A patch of greasy side chains with charged neighbors poses a double problem: a binder has to cover the hydrophobic surface while leaving polar groups with a partner or with access to water. The target here, a STAS/SEC14 domain-containing protein from Flavobacteriaceae, offers such a site, rich in tryptophan, phenylalanine and leucine.

Target sequence: MLQITDIKRENVVVTVASGKLNQHDLEKIHPLIHSILEKGLKIRWYLEMNDFQGWHIEGLWKDFSKDVGHEKEYEKIALVGEKKWRKWAAQFMKPFCNAEIKYFDPDEKQEAKIWIESE

The starting design is a 71-residue minibinder, two helices joined by a loop: NEEDEKEVERIMKKLFKKEMKKAKKLVKKAKKLGSVKYFLLLMVIVLEFVWKMAKAEDEVEEEVRRRRHHQ

Structure prediction before any mutation:
Amino acid sequence: MLQITDIKRENVVVTVASGKLNQHDLEKIHPLIHSILEKGLKIRWYLEMNDFQGWHIEGLWKDFSKDVGHEKEYEKIALVGEKKWRKWAAQFMKPFCNAEIKYFDPDEKQEAKIWIESE
Amino acid sequence: NEEDEKEVERIMKKLFKKEMKKAKKLVKKAKKLGSVKYFLLLMVIVLEFVWKMAKAEDEVEEEVRRRRHHQ
Repeated sequence: MLQITDIKRENVVVTVASGKLNQHDLEKIHPLIHSILEKGLKIRWYLEMNDFQGWHIEGLWKDFSKDVGHEKEYEKIALVGEKKWRKWAAQFMKPFCNAEIKYFDPDEKQEAKIWIESE
Repeated sequence: NEEDEKEVERIMKKLFKKEMKKAKKLVKKAKKLGSVKYFLLLMVIVLEFVWKMAKAEDEVEEEVRRRRHHQ
């Protein structure tokens, strides 16, 4: 389940992911992202992974077949999760994302929330 | 111990290369869909990959330890 727990500064999406995520979880966040991009803002995403167990992704491609894209991207992403995920997240995201990305341990949630709102 | 850690790292690097190739193909497909859908699918692909790698590392660590125990 993906929970949207807060929206700050019009462009900071605060979320908690727990267990297995699915298409309904993405449908919750999709219109929010669209609204932020329509305002000409870049996205900042805070994501807390709380016993995250992956996605059920087989159906996602069908529902995303028709959408008008915006060219704006993330500017900051805060990931809160276990230390062993840090090395894989950092190495994997390098070739795909230009956003400033920081990884925080579960006991650093407050630091992550401060950082994601910072300039 | 250090020998176990080196063996786990070797196995995980091979798996990382394999999964990265798969991820690159999915990202190319996502880029054709537009920026909002690309954004959502990129994050799904990234999080799924990170979770798979972390889970696989735990399993590989247990298997390497078990092989030493049976020596």

All structures and outcomes below are computed predictions, and none has been measured. Each design adds one binder mutation to the incumbent, the best design so far, and is compared with it.

Q: What does the charge reversal E57K do in the second helix?

A: The prediction is about level, and the start remains the incumbent. Glu57 forms a salt bridge with target Lys87 and both rests against and hydrogen-bonds to target Trp88. Lysine gives these up and only grazes target Lys84, which suggests that those interactions are dispensable.

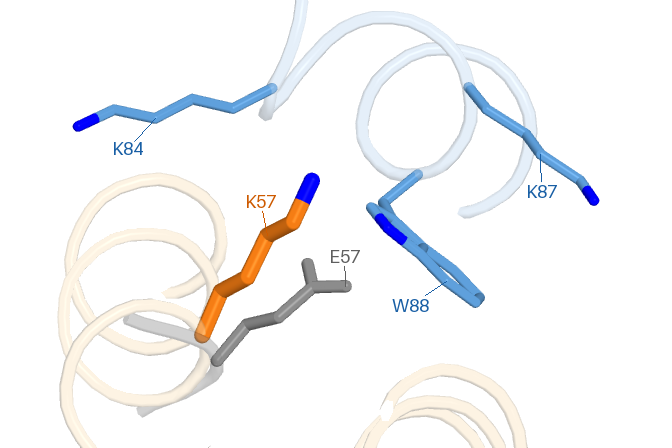
E57K, with the old side chain in gray, the new one in orange, and target Lys84, Lys87 and Trp88 in blue. Only one of the repeated predictions is pictured each time, with dashes for its possible hydrogen bonds; the description keeps to bonds found in a majority of the models.

Q: How does L33V fare in the binder's loop?

A: It makes little difference and is not kept. Leucine lies against target Trp61, whereas valine meets target Phe64, so one hydrophobic contact may simply replace another.

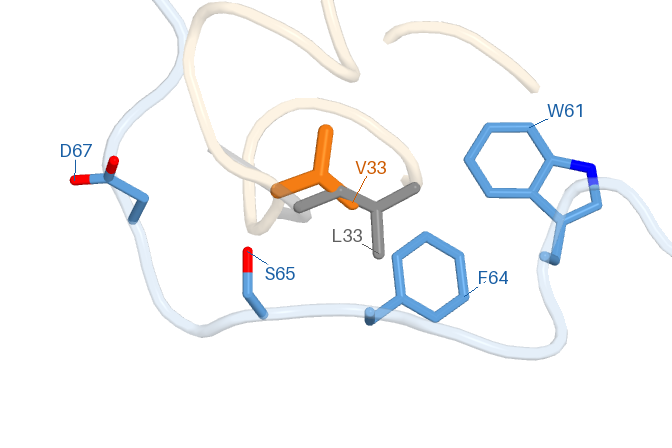
L33V with target Trp61, Phe64, Ser65 and Asp67.

Q: What about F39L, early in the second helix?

A: This design comes out far ahead in the prediction and becomes the incumbent. Phe39 sits among target Ile33, Ile43, Trp45 and Tyr74. Leucine instead meets target Leu37, Lys72, Glu73 and Tyr74, and its backbone hydrogen-bonds to Tyr74. The backbone of binder Val36 also gains a hydrogen bond to target Asp67. Removing the rigid ring probably lets this end of the helix settle against the target's loop.

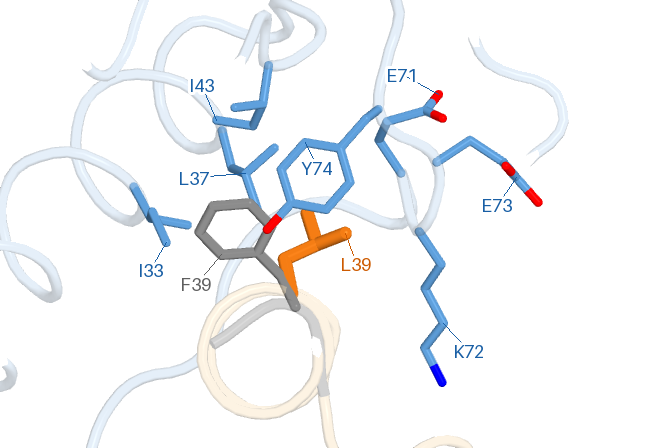
F39L among target Ile33, Leu37, Ile43, Lys72, Glu73 and Tyr74.

Q: What happens when V44F adds a ring farther along that helix?

A: The calculation disfavors it. Phenylalanine keeps valine's contacts with target Leu26 and Trp55 and also reaches target Leu2 and Leu21. However, binder Ser35 and Val36 lose their hydrogen bonds to target Glu71 and Asp67. The extra bulk may shift the helix at the expense of those bonds.

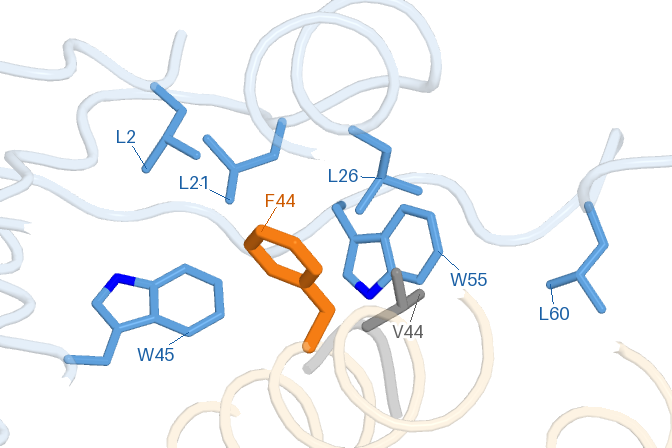
V44F with target Leu2, Leu21, Leu26 and Trp55.

Q: How does V27I, in the first helix, compare?

A: It comes out behind in the prediction. Valine touches target Phe96, and isoleucine adds target Phe92. Yet the same hydrogen bonds from binder Ser35 and Val36 disappear, so the local gain seems to carry a cost elsewhere.

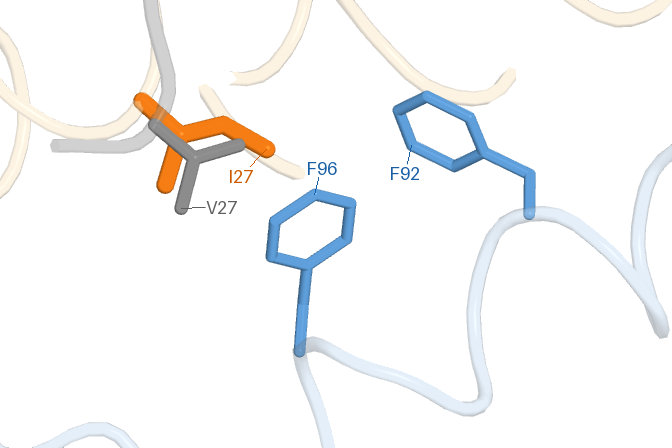
V27I beside target Phe92 and Phe96.

Q: What does a small polar side chain, V44S, do in the second helix?

A: This design is disfavored by the calculation. Where valine nestles against target Leu26 and Trp55, serine only brushes target Leu26, Ile57 and Leu60, and the backbone hydrogen bond to Trp55 is gone. A hydroxyl is probably a poor match for these greasy surroundings.

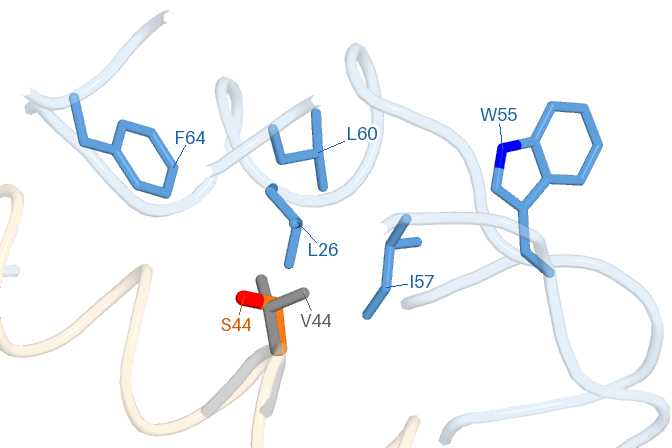
V44S with target Leu26, Trp55, Ile57 and Leu60.

Q: What follows from D58W, later in the second helix?

A: The calculation shows no real preference, and Asp58 stays. Aspartate forms a salt bridge with target Lys84, while tryptophan finds no lasting partner. That charge pair appears to contribute little, as is common when water competes for both charges.

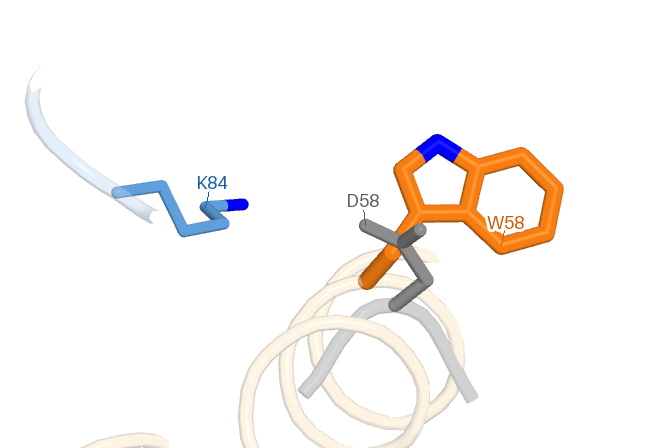
D58W and target Lys84.

Q: How does S35K fare at the start of the second helix?

A: The prediction puts it behind the incumbent. Ser35 hydrogen-bonds through its own backbone to target Asp67 and through its hydroxyl to the backbone of target Glu71. Lysine lies along target His70 and Glu71 but makes neither bond. A long side chain seems ill suited to this close polar fit.

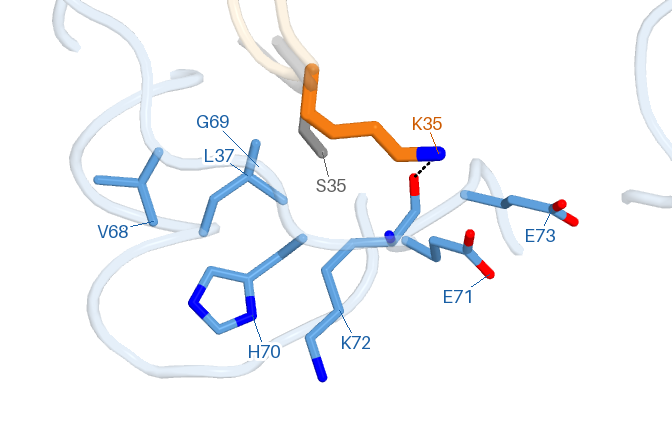
S35K with target Gly69, His70, Glu71 and Lys72.

Q: What is the effect of V44I, which adds a single carbon?

A: It is strongly disfavored by the calculation. Isoleucine keeps target Leu26 and Trp55 and adds target Ile57, but loses the backbone hydrogen bond to Trp55. Binder Ser35 and Val36 also lose their bonds to target Glu71 and Asp67. The fit at this position appears exacting, though the contacts do not explain why isoleucine fares worse than phenylalanine.

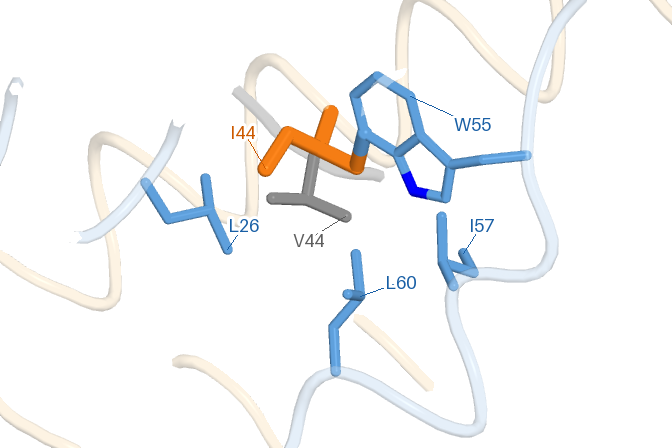
V44I among target Leu26, Trp55, Ile57 and Leu60.

Q: What happens when L47T puts a hydroxyl on the second helix?

A: The calculation favors it, and Thr47 joins Leu39 in the incumbent. The binder's leucine contacts target Leu47, Met49, Phe52 and Trp55. Threonine keeps Met49 and Phe52 and forms a hydrogen bond to Trp55. It plausibly suits this spot because its methyl group can pack while its hydroxyl pairs with the indole NH.

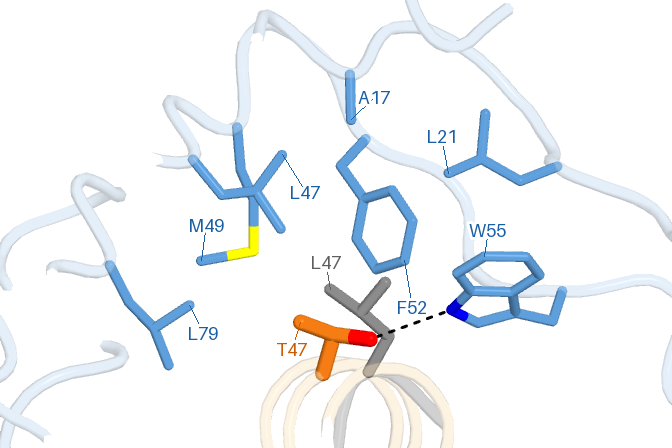
L47T with target Leu47, Met49, Phe52 and Trp55.

Q: How does S35T, which keeps a hydroxyl, compare?

A: This design comes out behind in the prediction. In the current incumbent, Ser35 touches target Gly69 and Glu73 and hydrogen-bonds to the backbone of target His70. Threonine bonds to target Asp67 instead. Together with the lysine result, this suggests that serine's small size matters beside the target's loop.

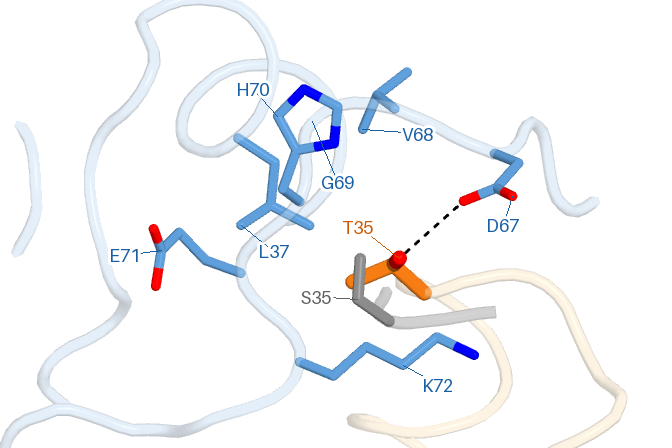
S35T with target Asp67, Gly69, His70 and Glu71.

Q: What does K32G do at the end of the first helix?

A: It is disfavored by the calculation. Lys32 only skims target Lys66, and glycine has no stable contact, so direct interactions explain little. Glycine may loosen the end of the helix, and nearby binder Lys37 does lose its packing against target Ser65 and Asp67.

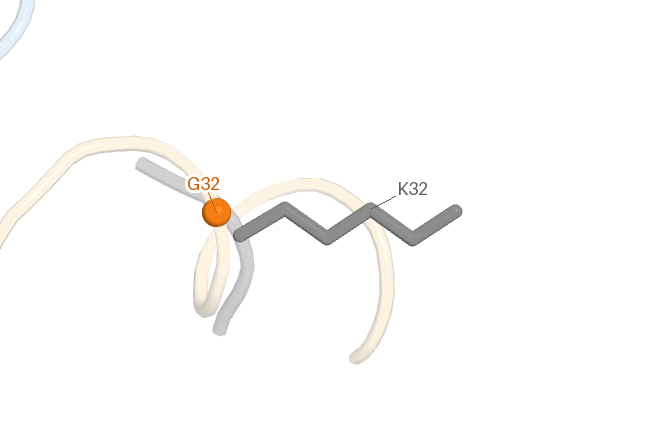
K32G, with no target residue close enough to be drawn.

Q: What about W51Q, midway along the second helix?

A: The design falls far behind in the prediction. Trp51 spreads across target Phe52, Gln53, Gly54 and Trp85, while glutamine reaches only Phe52 and Gln53. The broad indole probably covers a surface that a narrow, polar amide cannot.

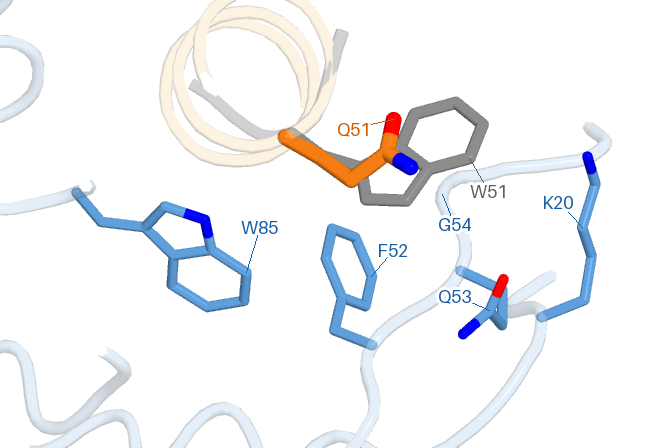
W51Q with target Phe52, Gln53, Gly54 and Trp85.

Q: How does the binder's loop respond to L33N?

A: The calculation disfavors this mutation. Here Leu33 rests on target Phe64 and shares a backbone-to-backbone hydrogen bond with target Asp67. Asparagine loses both and makes only glancing contact with target Trp61, Asp63 and Lys72. It may prefer a different loop shape, although the contacts cannot establish that.

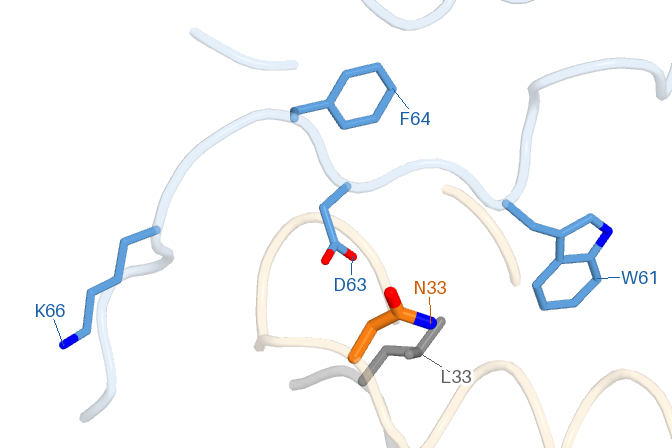
L33N with target Trp61, Asp63, Phe64 and Lys66.

Q: What happens when F49A removes a ring from the second helix?

A: It comes out ahead in the prediction and is carried forward with Leu39 and Thr47. Both side chains touch target Phe92, but with alanine, binder Phe16 and Glu19 also reach that ring, and binder Met20 gains target Phe96. The smaller residue seems to make room for the first helix to close onto the target's aromatics.

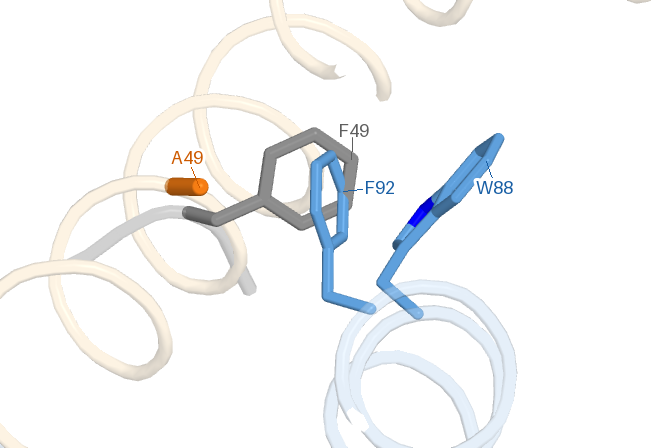
F49A beside target Trp88 and Phe92.

Q: What does a negative charge in the loop, L33E, do?

A: The prediction hardly moves, and the incumbent stands. Leu33 now lies against target Trp61, with its backbone hydrogen-bonded to target Lys72. Glutamate drops the Trp61 contact but keeps the bond, which does not require a particular side chain.

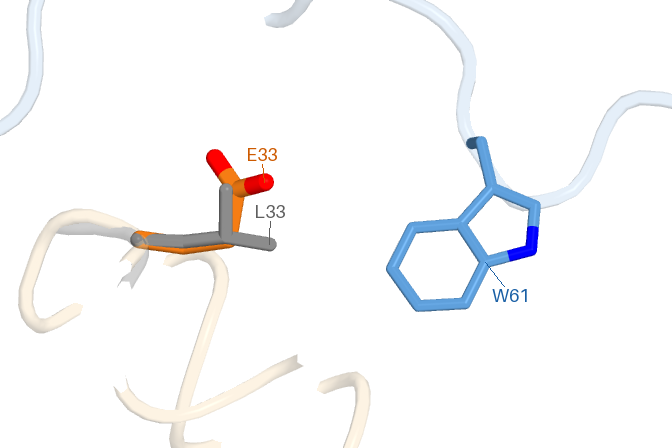
L33E and target Trp61.

Q: How does the shorter side chain of L33A fare?

A: It is about even with the incumbent in the calculation and is not adopted. Alanine also loses target Trp61 and keeps the backbone bond to target Lys72. Since valine, glutamate and alanine are each tolerated in the designs where they appear, lost hydrophobic contact alone is unlikely to explain the asparagine result.

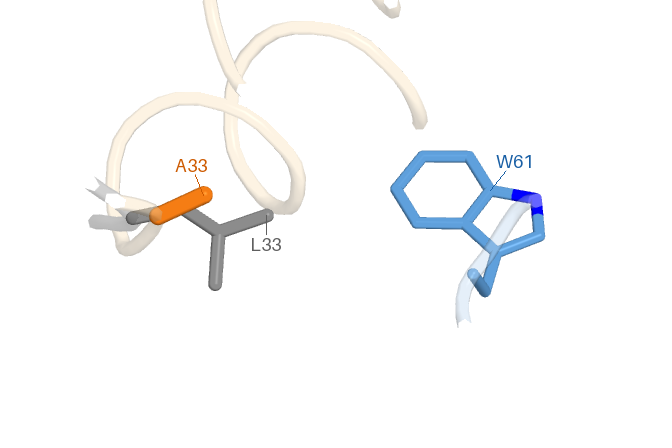
L33A and target Trp61.

The best design overall carries F39L, L47T and F49A. It comes out far ahead of the start, and its interface is predicted with confidence.

Its sequence is: NEEDEKEVERIMKKLFKKEMKKAKKLVKKAKKLGSVKYLLLLMVIVTEAVWKMAKAEDEVEEEVRRRRHHQ

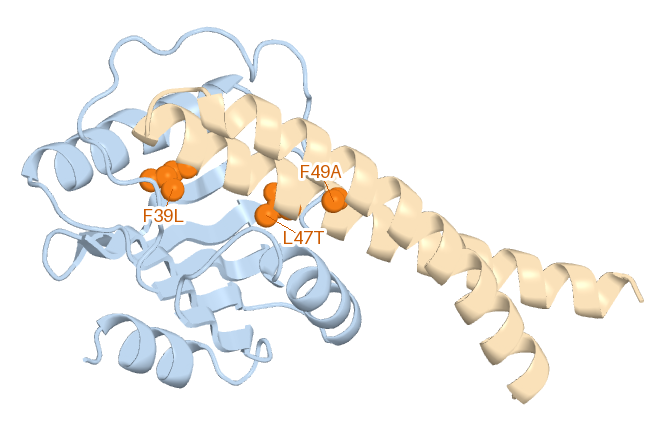
The whole final complex, with the target in pale blue, the binder in pale orange, and the side chains changed by F39L, L47T and F49A as orange spheres.

Against this target, the predictions favor a hydrophobic face with carefully sized side chains. The second helix carries much of the interface. It does best with leucine at 39 beside target Tyr74, valine at 44 against target Leu26 and Trp55, threonine at 47 to hydrogen-bond with Trp55, and a broad tryptophan at 51 over target Phe52 to Gly54. A small alanine is favored at 49, where binder Phe16, Glu19 and Met20 gather around target Phe92. At 35, the preference is for a compact serine that can bond to the backbone of the target's loop.

The predictions argue against enlarging binder positions 27, 35 or 44, and against serine at 44, glutamine at 51, glycine at 32 and asparagine at 33. Position 33 is otherwise tolerant of the residues tried, and the salt bridges at 57 and 58 can each be lost with little computed effect. Added bulk that wins a local contact is disfavored where it also costs hydrogen bonds between the start of the second helix and the target's loop.